Substitutions in a minibinder designed against Mediator subunit 11

The starting design is a 66-residue minibinder whose three helices lie against a largely helical surface of Mediator of RNA polymerase II transcription subunit 11 from Geotrichum candidum. All structures and binding outcomes described here are computed predictions, and none has been measured.

Target: MAIEDVEKRLSALHELDKKIIQLLETASASINHLKAGKTAPDMLASQQAREKFSTAVAQYYRTLEDVTVGVRREILLLNNVSKDKVLPISIVPKAEWVGHVKEEETWREVDALLEKSD

Starting design: MSEEAKKFLEALKNGEDLSLEELVDGLAAVLLDMIKEIDASEEDIEIFKKGYERTKELVKEMEEAS

Predicted structure:
């Protein structure tokens, strides 16, 4: 197994982690559109919010399918590279994710969801 | 937010290993809690439940194909 193949697998896992966070963002956006429709001041605003809701839901499901297929593919490829047991999927690389500035904005959405549960 | 959803989000934040089924179930739990928070109609809730059920079917089909 070439080093380049290992790097490709790690990069693919990293992109899947980003998409998983994107799922949470898209779900939040869908909910916000639905909420806007419920509080809309008139029928036109309500209809526009429902259209945005439908679009966001479609995007959510497309991303969800991509993640599901991609995760399964990476499990199979890792089994082929490693002769050990099937490794559990690591959704987020440990400390390296915490240090990336652009990804901090994504994690703020997760923190906001956790704070709302209080 | 349910304890299941909180545990899942903390697992994501901490980079804990998750199986494919745990991932799918956790995403569904978070989504359901968010929908309940805004008192969404049963019709809107059903849209999201269909997505969850379709994803569970996809996972099973991929396991059977291997």
């Amino acid at each position: 197994m070439a080093i380049e193949d290992v790097e490709k697998r790690l990069s693919a896992l990293h992109e899947l982690d980003k998409k998983i966070i994107q799922l949470l963002e898209t779900a939040s956006a869908s909910i916000n559109h639905l909420k806007a429709g419920k509080t809309a001041p008139d029928m036109l605003a309500s209809q526009q919010a429902r259209e945005k809701f439908s679009t966001a839901v479609a995007q959510y499901y497309r991303t969800l399918e991509d993640v599901t297929v991609g995760v399964r593919r990476e499990i199979l490829l890792l089994n082929n590279v490693s002769k050990d047991k099937v490794l559990p999927i690591s959704i987020v690389p440990k400390a390296e994710w915490v240090g990336h500035v652009k990804e901090e904005e994504t994690w703020r959405e997760v923190d906001a969801l956790l704070e709302k549960s209080d | 937010m349910s304890e299941e959803a909180k545990k899942f989000l903390e697992a994501l934040k901490n980079g804990e290993d998750l199986s494919l089924e745990e991932l799918v179930d956790g995403l569904a739990a978070v989504l359901l809690d968010m929908i309940k928070e805004i008192d969404a109609s049963e019709e809107d809730i059903e849209i999201f439940k269909k997505g969850y059920e379709r994803t569970k079917e996809l996972v099973k089909e991929m396991e059977e194909a291997s």

Binder helix 1 rests on the target's C-terminal helix, around W107 and L114. Helix 2 runs along a hydrophobic stretch that includes target I20, L23, A27 and I31, and helix 3 follows the target from R50 to R72. Salt bridges join binder K13 to target D111 and binder D44 to target R50. Every substitution is made in the binder, and each design is compared with the reference, the best design up to that point.

1. L18W replaces a leucine in the loop between binder helices 1 and 2 that only grazes target I89. Predicted binding is reduced, and the model finds no reliable placement for the binder. The loop may not accommodate a bulky indole, although so marginal a contact offers little explanation.

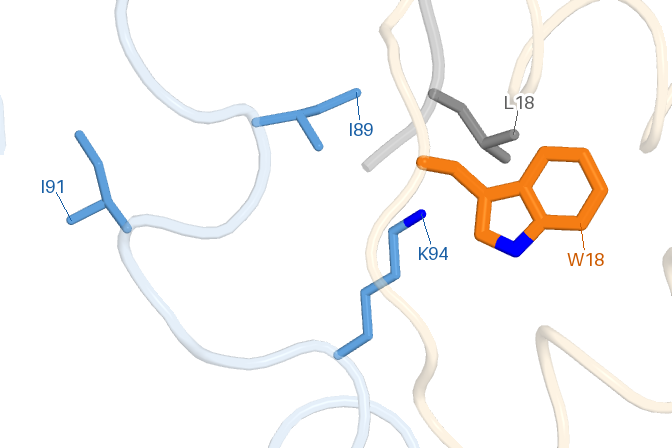
L18W with target I89, I91 and K94; in the close-ups the old side chain is gray, the new one orange and target residues blue. In every panel, a dashed line is a polar contact in that particular model; the description keeps to bonds found in a majority of the models.

2. E16F puts an aromatic ring in the same loop, in place of a glutamate at the fringe of target I89. The calculation disfavors it, and the binding mode becomes uncertain. A phenylalanine here would probably remain exposed, giving up a well-solvated charge with little surface to bury itself against.

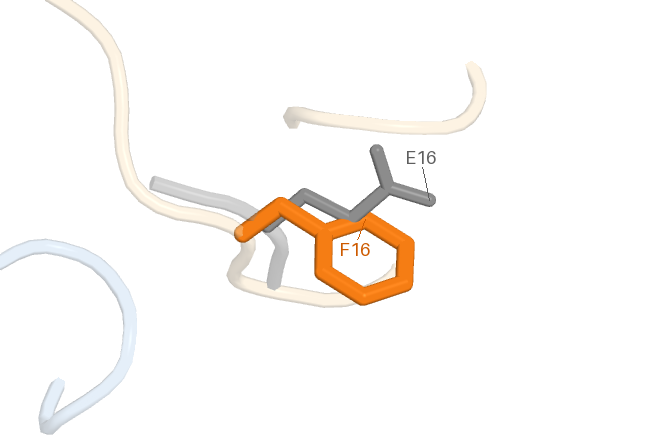
Close-up of E16F, with no target residue near enough to be drawn.

3. I47N alters helix 3, where the isoleucine is linked to target Y61 by a backbone hydrogen bond. This design is predicted to bind more weakly and has no dependable pose. A backbone bond does not itself require isoleucine, so the cost may come from placing a polar side chain that is poorly suited to helices near target F53 and V57.

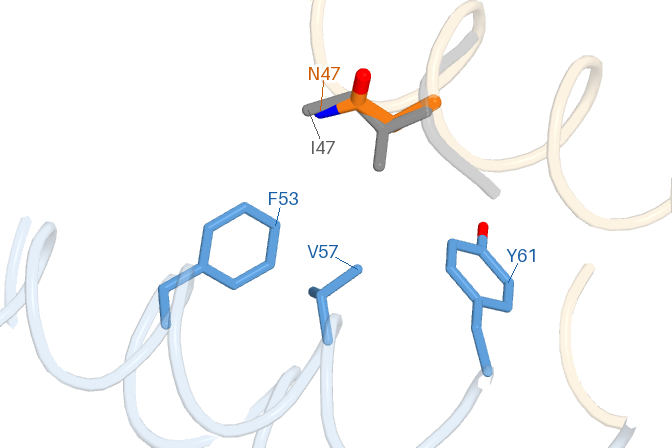
I47N laid onto the reference pose, with target F53, V57 and Y61.

4. L12V shortens a helix 1 side chain that nestles against target I20, I91 and W107. Predicted affinity decreases, and the complex is no longer modelled with confidence. Valine probably cannot reach as far into this hydrophobic cluster, and its branching next to the backbone is less favorable in a helix.

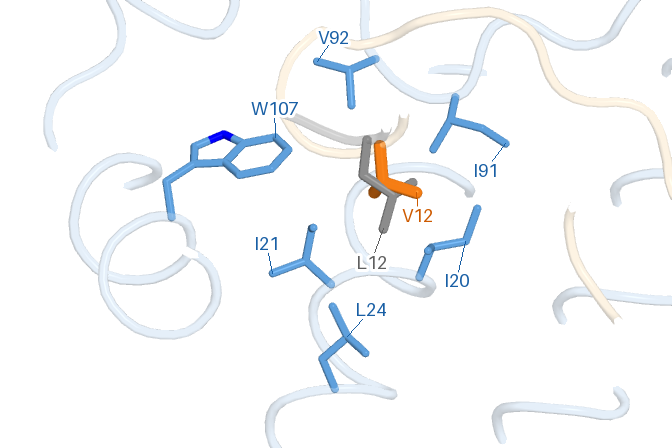
L12V laid onto the reference pose, with target I20, I21, L24, I91, V92 and W107.

5. L23V makes the same exchange in helix 2, at a leucine that lies against target I20. The substitution is disfavored by the calculation, which yields no trustworthy arrangement of the two chains. A likely reason is that the position needs the length and nonpolar bulk of leucine.

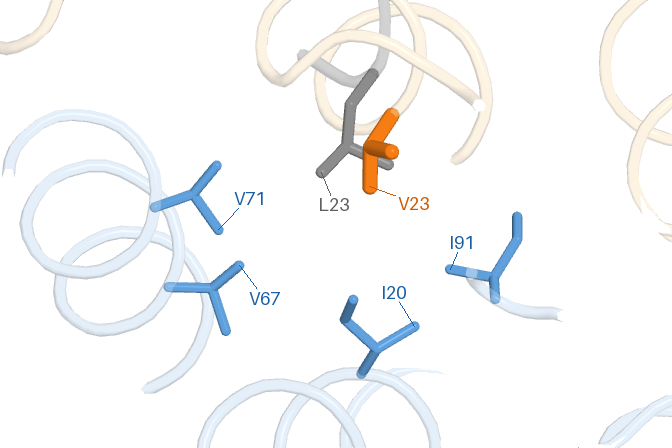
L23V with target I20, V67, V71 and I91.

6. K13L removes a helix 1 lysine that rests on target W107 and forms a salt bridge with target D111. Predicted binding is reduced, with the binder's position left unresolved. Lysine offers a hydrocarbon stem to the ring and a positive tip to the carboxylate, and leucine presumably falls short because it can supply only the first.

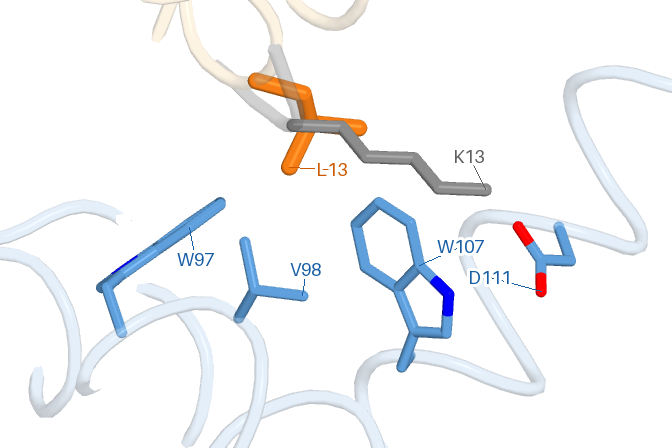
K13L with target W97, V98, W107 and D111.

7. L18P returns to the loop leucine at the edge of target I89. The design is predicted to bind more weakly, again without a reliable pose. Proline restricts the backbone and lacks an amide hydrogen. Since tryptophan also does poorly, leucine may help shape the loop in a way that its slight contact with the target does not reveal.

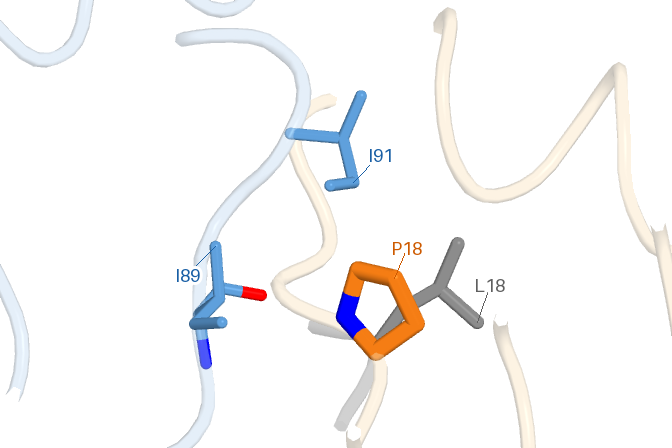
L18P laid onto the reference pose, with target I89 and I91.

8. L18I and L23N together replace the leucine bordering target I89 and the one resting on target I20. Predicted affinity decreases, and no convincing complex emerges. Asparagine, like valine, would withdraw nonpolar bulk from binder position 23, but the effects of the two substitutions cannot be separated.

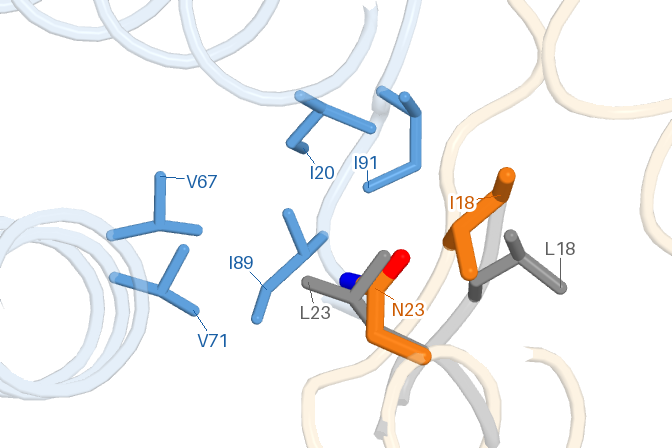
L23N and L18I laid onto the reference pose, with target I20, V67, V71, I89 and I91.

9. I38L and A40S modify the end of helix 2 and the following loop. Binder I38 sits against target I31, L34 and K35 and has a backbone hydrogen bond with target K38, while binder A40 just brushes target L34 and K38. The calculation disfavors the pair and leaves the pose in doubt. This turn may be sensitive to side-chain shape or polarity, and either substitution could be responsible.

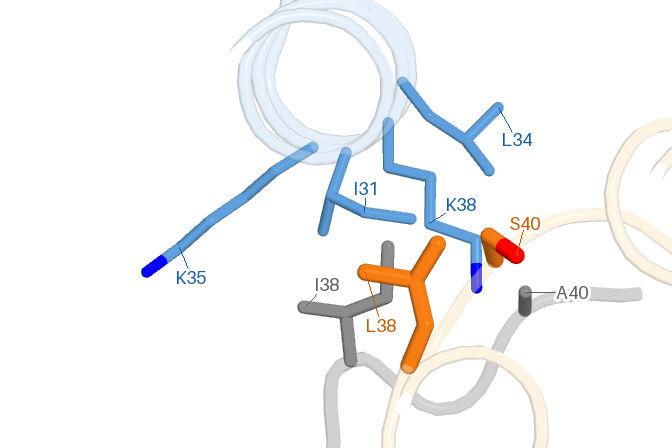
I38L and A40S laid onto the reference pose, with target I31, L34, K35 and K38.

10. V30A trims a helix 2 valine that makes only glancing contact with target L24 and L113. Predicted binding is reduced, and the binder cannot be placed with confidence. The contacts do not account for this, though the valine may fill space that supports neighboring side chains.

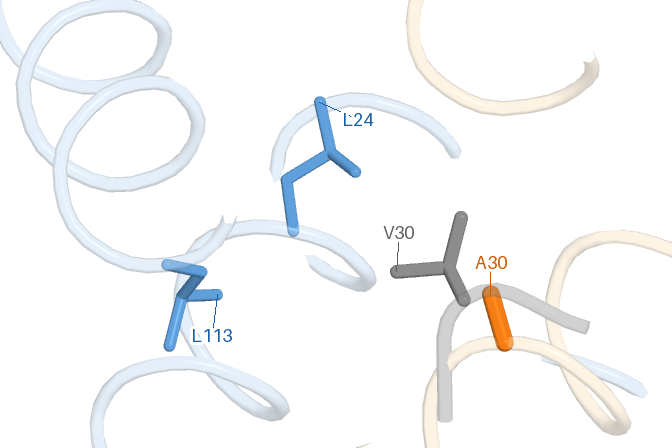
V30A with target L24 and L113.

11. K13R and I35L change the lysine that engages target W107 and D111 and a helix 2 isoleucine that scarcely reaches target I31. Predicted binding is improved, and this design becomes the reference, with both substitutions carried forward. Binder R13 keeps the ring contact and the salt bridge, and L35 now packs against target I31. Elsewhere, binder D17 gains target V86 and L87, binder L31 gains target A27, and binder M1 loses target L113. The flat guanidinium group may suit a tryptophan beside an aspartate, and leucine may fit the helix and reach the target better, but neither substitution can be credited alone.

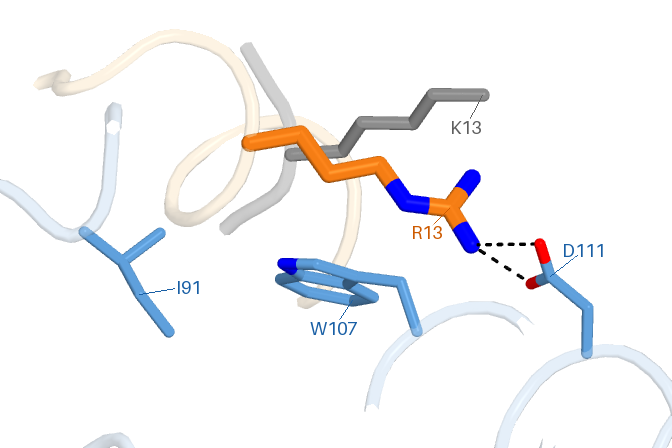
K13R with target I91, W107 and D111.

12. L35F enlarges the newly introduced leucine, which lies against target I31. Predicted affinity decreases, so the leucine stays. Binder F35 touches target L34 and F53 as well as I31, and binder F48 picks up target Y60. The added contacts do not explain the decline; the rigid ring may crowd a site that a flexible aliphatic chain fills more comfortably.

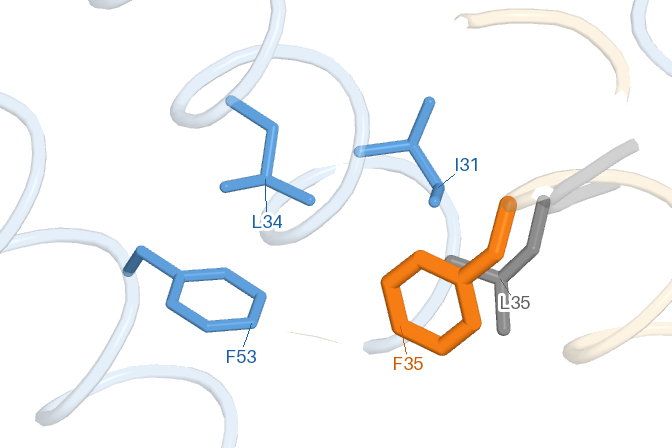
L35F with target I31, L34 and F53.

13. L35I and E63R restore isoleucine at the contact with target I31 and reverse the charge of a helix 3 glutamate that lightly touches target R72. This design is predicted to bind much more weakly and has no credible pose. Binder R63 could be repelled by target R72, and the reversion may give up the packing gained by leucine. The share of each is unknown.

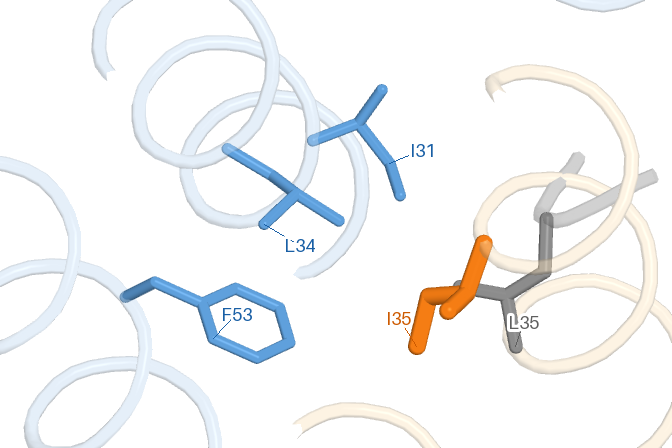
L35I with target I31, L34 and F53.

14. S66N exchanges the binder's last residue, which forms a hydrogen bond with target R72. Predicted binding is essentially unchanged, and the reference is retained. Asparagine also forms a hydrogen bond with that arginine, suggesting that either small polar residue serves at the chain end.

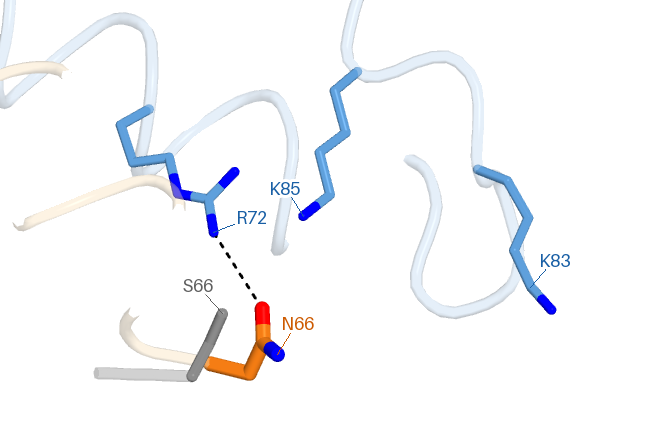
S66N with target R72, K83 and K85.

15. F48H replaces a helix 3 phenylalanine that, in the reference, packs against target F53, V57 and Y61 and has a backbone hydrogen bond with the tyrosine. Predicted affinity increases greatly, and the design becomes the reference. Binder H48 gives up that packing and forms a hydrogen bond with target Y61. Binder L27 gains a backbone hydrogen bond with target Y60, and binder M34 and L35 gain contacts with target A27 and F53, respectively, while binder D17 and L18 lose their links to target L87. The smaller, polar ring probably complements the tyrosine hydroxyl and may let helix 2 settle closer to the target.

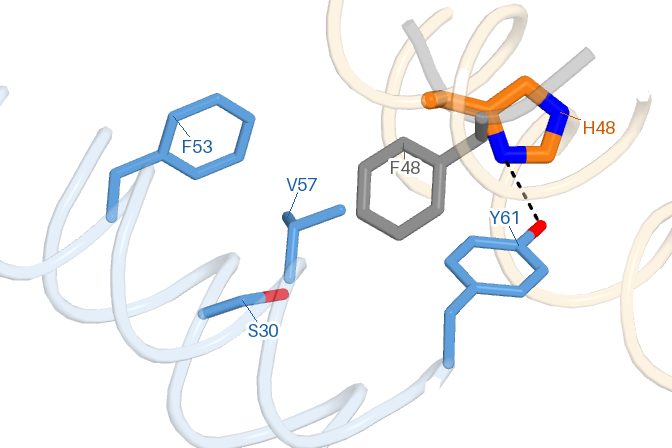
F48H with target S30, F53, V57 and Y61.

16. L27F enlarges a helix 2 leucine whose link to the target is now the backbone hydrogen bond with Y60. The design is predicted to bind more tightly and takes over as the reference. Binder F27 keeps that bond and packs among target L23, L24, Y60 and L64. Binder L20, T55 and V59 gain contacts with target R72, E65 and T68, respectively, while binder L23 loses target I20. The ring appears to fill a hydrophobic hollow that leucine leaves partly empty.

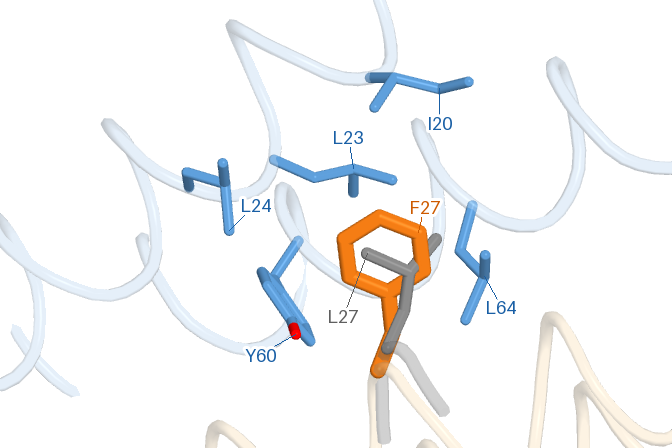
L27F with target I20, L23, L24, Y60 and L64.

Design 16 is the best overall and carries K13R, L27F, I35L and F48H. Its predicted binding is greatly improved over the starting design, and its interface is modelled with confidence.

Final design: MSEEAKKFLEALRNGEDLSLEELVDGFAAVLLDMLKEIDASEEDIEIHKKGYERTKELVKEMEEAS

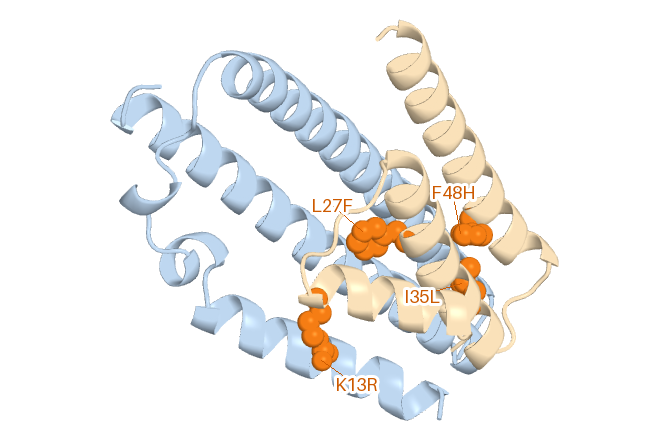
The whole final complex, with the target pale blue, the binder pale orange and the side chains that differ from the start as orange spheres.

For this target, the predictions favor a hydrophobic center on binder helix 2, with each side chain sized to its site. Binder position 27 suits an aromatic ring among target L23, L24, Y60 and L64, whereas position 35 does better with leucine than with phenylalanine beside target I31 and F53. Binder L31, M34 and I38 extend this surface. On helix 1, the calculation favors leucine at position 12, against target I20 and W107, and a long, positively charged residue at position 13 to span target W107 and D111.

On helix 3, the largest predicted gain comes from histidine at binder position 48, hydrogen bonded to target Y61, with a nonpolar residue kept at position 47. In the final model, binder E43 and D44 pair with target R50, and binder M62 rests on target T68, V69 and R72. Serine and asparagine serve about equally at binder position 66.

The predictions argue against shortening binder L12, L23 or V30, removing the charge at position 13, and putting large aromatics at loop positions 16 and 18 or proline at 18. Changes at binder positions 38 and 40, and a positive charge at 63 near target R72, also warrant caution, although each is examined only as part of a pair.